Side-chain replacements in a nanobody designed against Cas6/Csy4

The starting design was a 123-residue nanobody modelled against the bacterial type I-F CRISPR-associated endoribonuclease Cas6/Csy4, with its CDR3 lying along a target strand and beside a helix. All structures and binding effects described here were computed, and none was measured.

Target: MRPDVYCNVELRGRQGLPAALFVGKALSILHPHFSKHSDTFAVAFPELWKGDVPSPGKTLRLFSTDRDALEAALDLLEQDPHLRDLLNLQRVRKVPEAWEGPWVVHERFRVPSRKGKDETHQAKRLRLRASRLAEAQRLPYLKLRSRSNGQEFSLFFQTQEVSAFPKFLGTPDGYGLSRPSAPVPLPKLE

Starting design: QVQLVESGGGLVQAGGSLRLSCAASGSTENVLESGWYRQAPGKERELVAAIRVTGAARYADSVKGRFTISRDNAKNTVYLQMNSLKPEDTAVYYCNFALLGALDGGIITNDYWGKGTPVTVSS

Predicted starting complex, target first:
């Protein structure tokens, strides 16, 4: 995916609840819309804090290949009675055509299933699983709610800045993030 | 599967100090973060301080420099040292532990809450 337009969706925190919580709520609202528009949306976190207490920050930068789909996504956020008073939506802007870098890749961090197809490697898989759960303790994350069953879950991600555009582009997942080994590079705009 | 017991609350004069404790029992593997929240009458619950299992701490602006969060890993206990207390610190203080779990296809975060310990700061 190569985006054409973007919008910064800024969320306020309130009463001791951090802004990143409401970024997670916004992404939960957008997820069904992303699922209907394959390869159309990606997200970045321009205020990502990687320091001592990692956080996605207060801003969801929403990229799209389709301006009308992007505007419909913003309408979904503005119609939500729990978010609308916390939103500060910037104007939809074009991605610069001659962007020379850098780019950012936000990759969803996943953990191996407890049971896999290859039982002869189960001990190695379980050690990798434990190692990745421990690694997640040092990563930023978003709390999300499944719309199908209402269950909360946490979406952890890793971020790389890259100075060269990759030869092959991945397809964003249902939350607008890169899949493992399939980068969706986004311009690191100001 | 995790039970939290807060202690150390009470009545204190403005300018005084209290130390809150929260002991966790049960299945306490894979702790991501522990913390303290508070809720004053007529207000929503708000974060006071949180500490990652790494030892990194964050604080609400209203308590920075006065409160210190710490963790004793061997006892599965988190502490809040509250100094220079003000009447506006009056609230019920709740302990929180956030643990990582995994379901098929993803990571989950399970929050566990204490019953709360009242703190009253009189002028």
């Amino acid at each position: 995916m190569r985006p054409d337009v973007y919008c910064n969706v800024e969320l306020r925190g309130r009463q001791g609840l951090p802004a990143a919580l409401f970024v997670g709520k916004a992404l939960s609202i957008l997820h069904p819309h992303f699922s209907k528009h394959s390869d159309t949306f990606a997200v970045a976190f321009p205020e990502l804090w990687k320091g001592d207490v990692p956080s996605p920050g207060k801003t969801l930068r929403l990229f799209s290949t389709d301006r009308d789909a992007l505007e419909a996504a913003l309408d979904l956020l503005e119609q939500d009675p729990h978010l609308r008073d916390l939103l500060n939506l910037q104007r939809v802007r074009k991605v610069p055509e001659a962007w020379e870098g850098p780019w950012v890749v936000h990759e969803r961090f996943r953990v191996p299933s407890r049971k896999g197809k290859d039982e002869t490697h189960q001990a190695k898989r379980l050690r990798l699983r434990a190692s990745r759960l421990a690694e997640a303790q040092r990563l930023p994350y978003l709390k999300l709610r499944s719309r199908s069953n209402g269950q909360e879950f946490s979406l952890f991600f890793q971020t790389q800045e890259v100075s060269a555009f990759p030869k092959f582009l991945g397809t964003p997942d249902g939350y607008g993030l890169s899949r493992p080994s399939a980068p969706v590079p986004l311009p690191k705009l100001e | 599967q995790v039970q939290l017991v807060e202690s150390g609350g009470g009545l204190v004069q403005a300018g005084g100090s209290l130390r809150l404790s929260c002991a966790a029992s049960g299945s306490t593997e894979n702790v991501l973060e522990s913390g303290w929240y508070r809720q004053a009458p007529g207000k929503e619950r708000e974060l006071v301080a949180a500490i990652r299992v790494t030892g990194a701490a964050r604080y609400a602006d209203s308590v920075k420099g006065r409160f210190t969060i710490s963790r004793d890993n061997a006892k599965n206990t988190v502490y809040l040292q509250m100094n220079s207390l003000k009447p506006e610190d009056t609230a019920v203080y709740y302990c929180n532990f956030a643990l990582l779990g995994a379901l098929d296809g993803g990571i989950i975060t399970n929050d566990y809450w204490g019953k709360g310990t009242p703190v009253t700061v009189s002028s």

Numbering is sequential along each chain and follows no antibody scheme. In CDR3, I107 paired its backbone with target S154, L100 lay against target A136, Q137 and F156, and D111 formed a salt bridge with target K143. CDR1 and CDR2 gathered around target Q137, while the framework reached target R14 and G16.

Step 1 introduced L103→R + I107→F. L103 had only grazed target Q151, and I107 had rested on target F109, V111 and F156. The variant was predicted to bind more tightly than the starting design and became the running best. R103 hydrogen-bonded to target Q151 and the E152 backbone, while F107 kept the isoleucine's contacts and added packing against target R110, L133, A136 and S154. The ring probably filled this largely nonpolar site better, although either replacement could have supplied the gain.

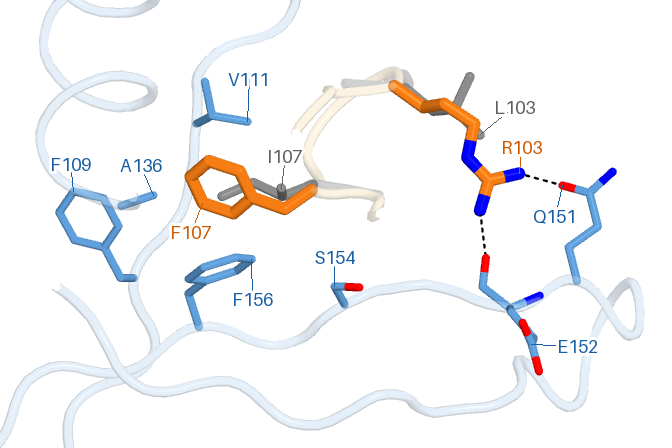
L103→R + I107→F near target F109, V111, A136, Q151, E152 and F156, with old side chains gray, new ones orange and target residues blue. Here and below, any dashes link polar atoms that lie close in one sampled model; the text goes by what most predictions agree on, which may be fewer bonds.

In step 2 the binder was altered by R103→A, removing the arginine that bonded to target Q151 and E152. Its modelled grip loosened, and R103 stayed. The alanine only brushed target V111 and R129. It was presumably too short to replace the arginine's polar contacts, and new packing of binder A102 against target L133 did not make up the difference.

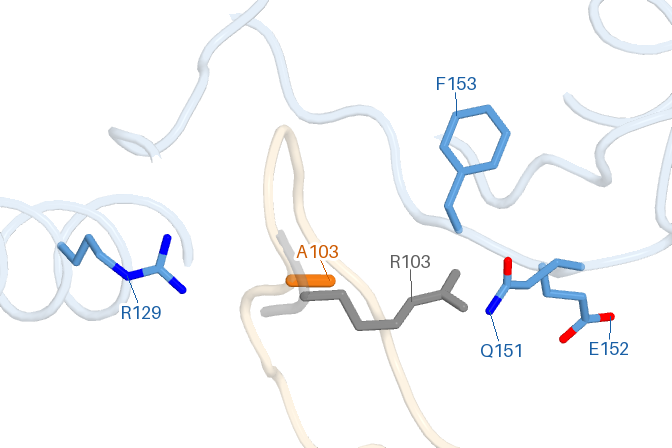
R103→A with target R129, Q151, E152 and F153.

Step 3 made the replacement D104→T, at an aspartate hydrogen-bonded to target S113. The computed outcome was a decline in binding, and the variant was set aside. Threonine scarcely reached that serine, suggesting that the lost bond had helped hold the loop at this stage.

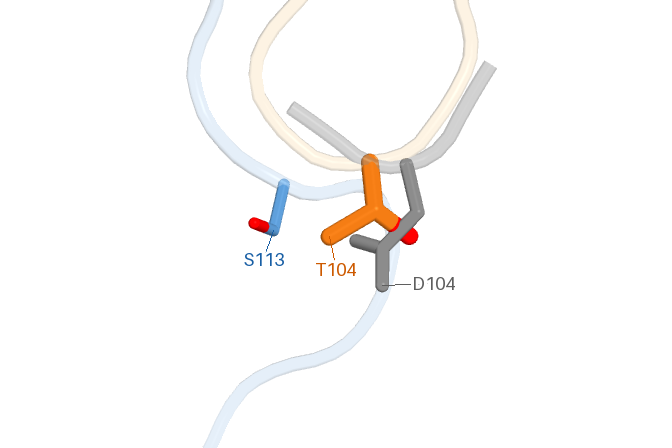
D104→T beside target S113.

Step 4 tested F107→D, at the ring lodged among target F109, V111, L133, A136 and F156. The variant was predicted to bind far less tightly than the running best and was dropped. It could not be placed reliably on the target. The likely cause was the exchange of broad packing for a small, charged group that is costly to bury.

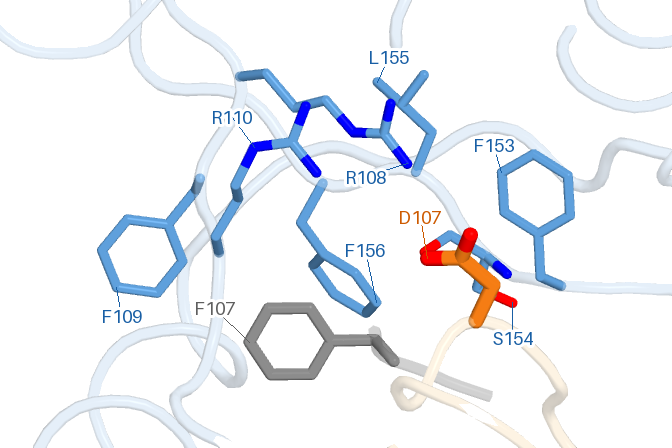
F107→D laid onto the earlier design's pose, with target R108, F109, R110, F153, S154 and F156.

Step 5 altered the binder by R103→A + D111→N, where R103 had bonded to target Q151 and E152, and D111 had paired with target K143. The predicted grip loosened greatly, and neither replacement was kept. No dependable pose emerged. Because R103→A alone had cost less, neutralizing D111 probably added to the damage in this background.

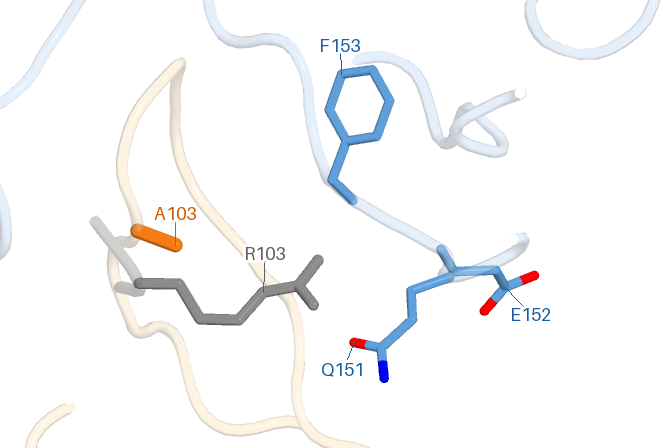
R103→A with target Q151, E152 and F153.

Step 6 brought G106→N + T109→V. G106 had lightly touched target V111, while T109 had lain against target Y141 and F156 and hydrogen-bonded to S154. The result was an improvement in predicted binding and a new running best. N106 hydrogen-bonded to target R108 and R110 and rested on F153. V109 gave up the hydroxyl bond but packed against target Y141, S154 and F156, with backbone bonds to K143 and S154. Valine plausibly suited the aromatic surroundings, though its share could not be separated from the asparagine's.

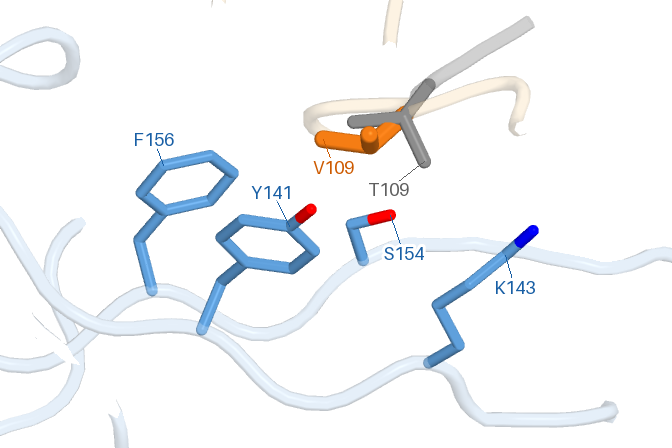
T109→V among target Y141, K143, S154 and F156.

Step 7 examined R52→I in CDR2, where the arginine had hydrogen-bonded to the backbone of target P54 and Q137. The variant was expected to bind about as tightly as the running best, which was retained. I52 leaned on target V53, and binder V109 gained packing against target K143, so nonpolar contact may have offset the lost bonds.

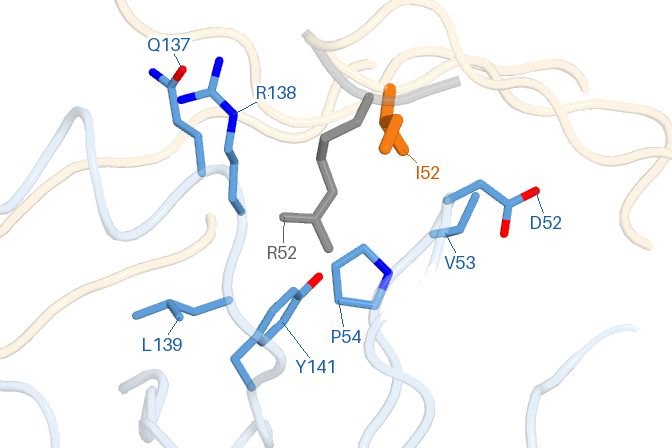
R52→I near target D52, V53, P54, Q137 and L139.

In step 8 the binder received D104→N + D111→S. By then D104 only skimmed target S113, while D111 still formed its salt bridge with target K143. The modelled grip stayed about as it was, and the pair was not adopted. N104 remained marginal, S111 found no steady partner, and binder V109 lost its backbone bond to target K143. The salt bridge therefore seemed dispensable here, unless N104 or new packing of binder R52 against target V53 compensated.

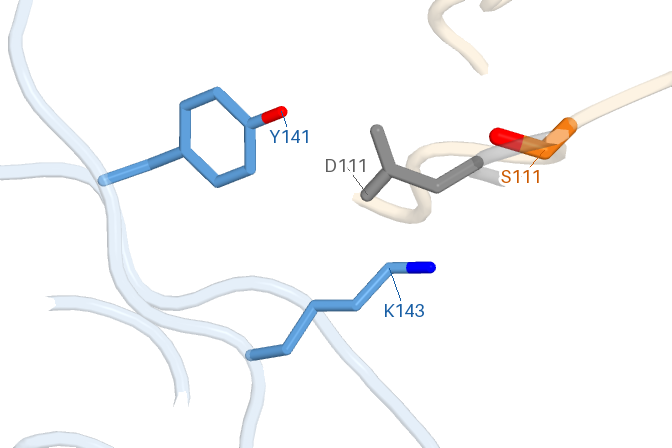
D111→S with target Y141 and K143.

Step 9 made the replacement V109→H, at the valine seated against target Y141, S154 and F156. Computed binding declined, and valine stayed. Histidine nevertheless hydrogen-bonded to target Y141 and S154 and contacted K143 and F156, so the contacts alone did not explain the loss. The larger, more polar ring may have been costly to bury.

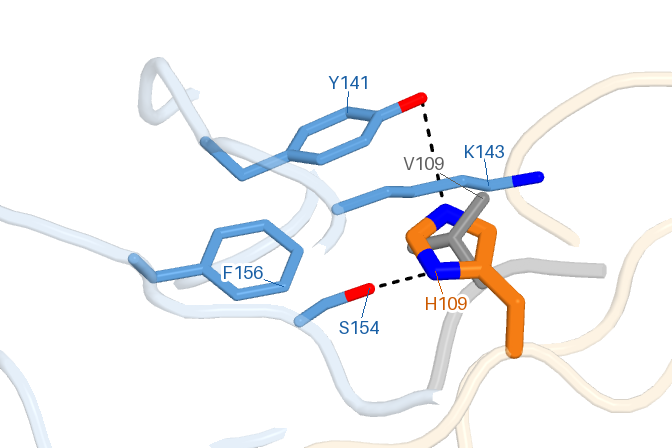
V109→H among target Y141, K143, S154 and F156.

Step 10 combined L100→M + V109→Q. Both old residues had touched target F156, with L100 also reaching target L133 and V109 target Y141 and S154. The variant was predicted to bind much less tightly than the running best and was discarded. M100 retained only target F156, Q109 made only a hydrogen bond to target S154, and binder A102 lost its backbone bond to target R129. Thinner hydrophobic packing was the likely cause, with neither replacement isolated.

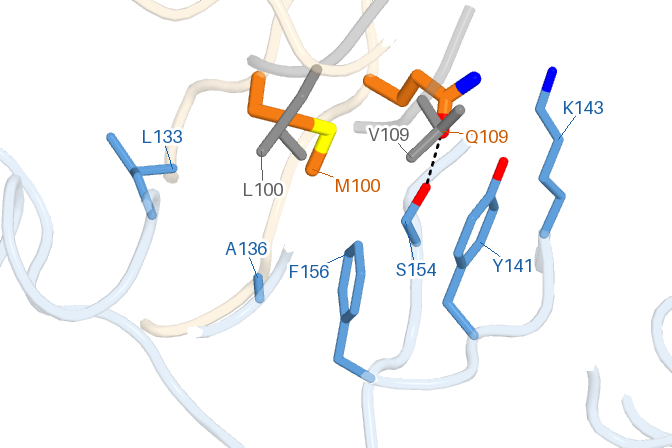
L100→M + V109→Q with target L133, A136, Y141, K143, S154 and F156.

Step 11 altered CDR2 by A56→G, removing a methyl group that had rested on target D52. The predicted grip tightened, and this variant became the running best. Glycine made only glancing contact with target D52 and V53, so no new interaction accounted for the gain. It may have eased crowding beside the carboxylate or allowed a more comfortable turn.

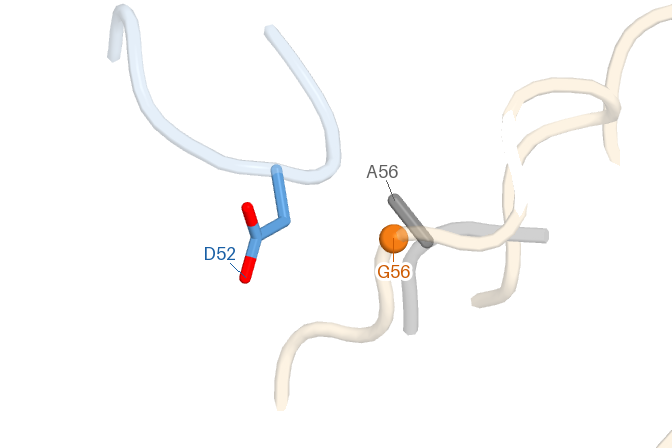
A56→G beside target D52.

Step 12 introduced G56→L + L100→S, at the glycine bordering target D52 and V53 and the leucine lying against target L133 and F156. The outcome was a steep decline in computed binding, and both were rejected. The binder's placement became uncertain. Serine could have left a nonpolar patch uncovered, leucine could have crowded the CDR2 turn, or both.

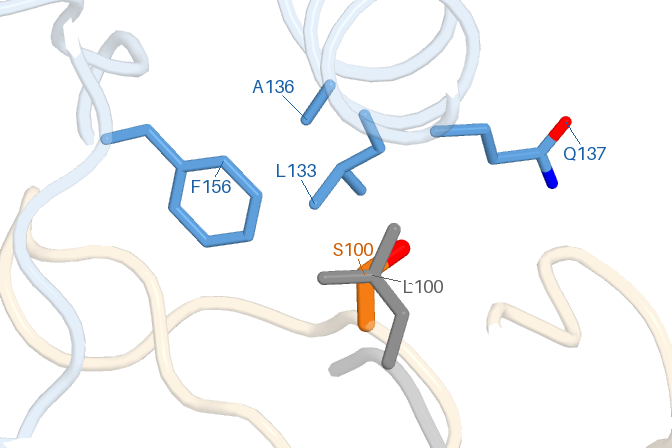
L100→S with target L133, A136, Q137 and F156.

Step 13 tested L32→F + F107→Y. L32 had contacted target Q137 and Y141, and F107 had filled the site lined by target F109, V111, R132, L133 and F156. The variant was predicted to bind less tightly than the running best and was not kept. F32 had the same partners as leucine, and Y107 preserved most of the packing while adding hydrogen bonds to the backbone of target R110 and R132. These contacts gave no clear explanation, though burying the hydroxyl or fitting the bulkier F32 may have carried a cost.

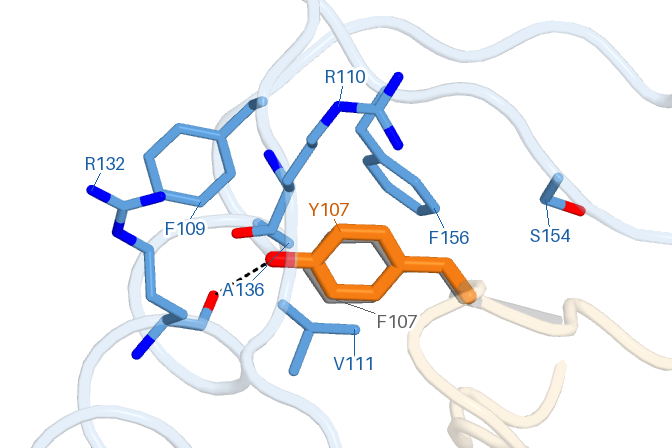
F107→Y among target F109, R110, V111, R132, A136 and F156.

In step 14 the binder was altered by I108→T + V109→A. I108 had only grazed target E152 and S154, whereas V109 had nestled against target Y141, S154 and F156. The modelled grip loosened sharply, leaving the running best in place. T108 remained peripheral, A109 kept only a backbone bond to target S154, and binder F107 lost its packing against that serine. Alanine was probably too small to reach the aromatic rings, although the threonine may also have contributed.

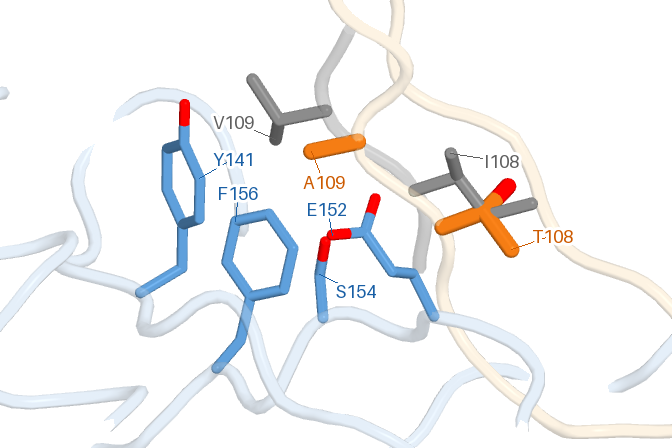
I108→T + V109→A with target Y141, E152, S154 and F156.

Step 15 made the replacement N30→E, at a CDR1 residue with no steady target contact. Predicted binding improved, and the variant became the running best. Glutamate also lacked a steady partner, leaving the gain unexplained by contacts. Longer-range attraction to the target's basic residues was one possibility.

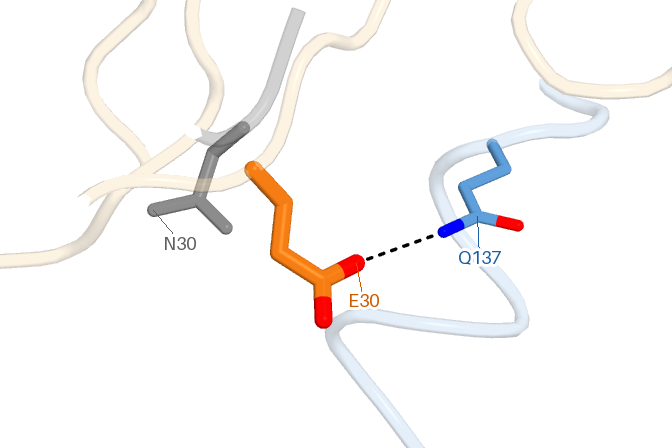
N30→E near target Q137.

Step 16 examined I108→P, at the isoleucine that lightly touched target E152 and S154. The variant was expected to bind far less tightly than the running best and was dropped. No trustworthy pose was obtained. Proline restricts the backbone and lacks an amide hydrogen, so it probably distorted the stretch through which binder F107 and V109 paired with target S154.

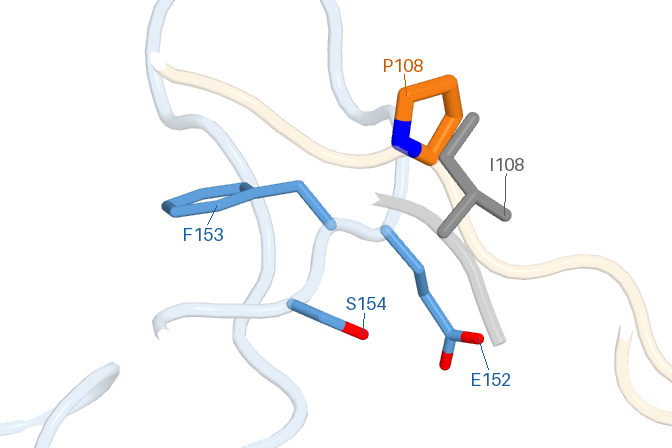
I108→P beside target E152, F153 and S154.

Step 17 altered the binder by N106→P + F107→I. N106 had bonded to target R108 and rested on F153, and F107 had spanned the site from target F109 to the helix. The predicted grip loosened greatly, and neither was kept. P106 still touched target F153 but lost the hydrogen bond. I107 kept its backbone pairing, but its packing shrank to target V111, L133 and F156, and binder A102 exchanged its hold on target V111 and R129 for a bond to target R114. Both reduced packing and a reshaped loop plausibly contributed.

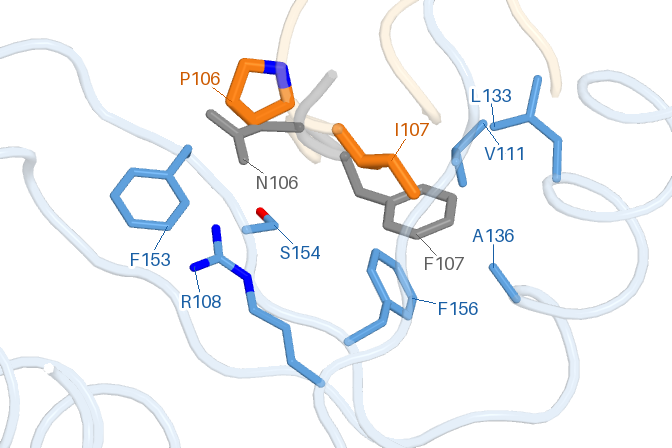
N106→P + F107→I with target R108, V111, L133, A136, F153 and F156.

Step 18 brought D104→S + G105→P. D104 had brushed target S113, to which G105 had made a backbone hydrogen bond. The outcome was a large decline in computed binding, and the running best stood. The pose shifted, with S104 still marginal and P105 merely skimming target R110 and V111. Binder L100 lost target L133, and binder A102 lost target V111 and R129. Proline probably could not adopt the glycine's conformation, though it was not tested alone.

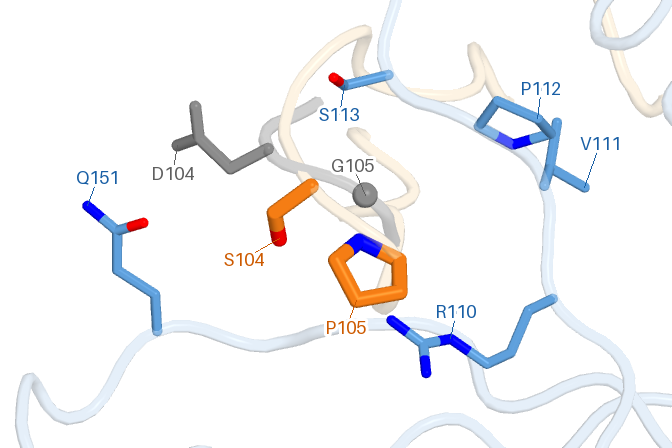
D104→S + G105→P with target R110, V111, P112, S113 and Q151.

The best design overall came from step 15 and carried N30→E + A56→G + L103→R + G106→N + I107→F + T109→V. It was predicted to bind far more tightly than the starting design, with a confidently modelled interface.

Final design: QVQLVESGGGLVQAGGSLRLSCAASGSTEEVLESGWYRQAPGKERELVAAIRVTGGARYADSVKGRFTISRDNAKNTVYLQMNSLKPEDTAVYYCNFALLGARDGNFIVNDYWGKGTPVTVSS

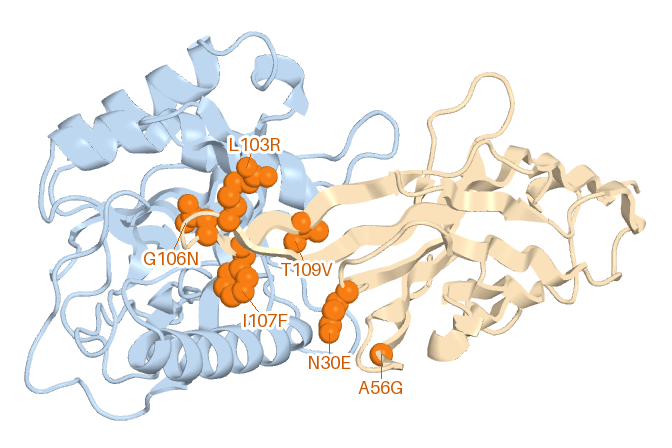
The final complex, with the target pale blue, the binder pale orange and side chains that differ from the start as orange spheres.

The predictions favored a binder whose CDR3 paired its backbone with target S154 and set three nonpolar side chains around target F156. These were phenylalanine at 107, reaching target F109, V111 and the helix; valine at 109, against target Y141; and leucine at 100, against target L133. Fit seemed to matter more than added hydrogen bonds, since the H109 and Y107 variants made new bonds yet fared worse.

Around this core, the favored designs had asparagine at binder position 106, facing target R108, along with glycine at 56 and glutamate at 30 in the binder. Arginine was preferred to alanine at 103, although it was not among the final design's steady contacts. Binder R52 could be replaced with little predicted effect, as could D104 and D111 in one combination. The predictions argued against a negative charge at 107, smaller or more polar residues at 109, and proline at 108. On the weaker evidence of paired replacements, they also disfavored giving up L100 or placing proline at 105 or 106.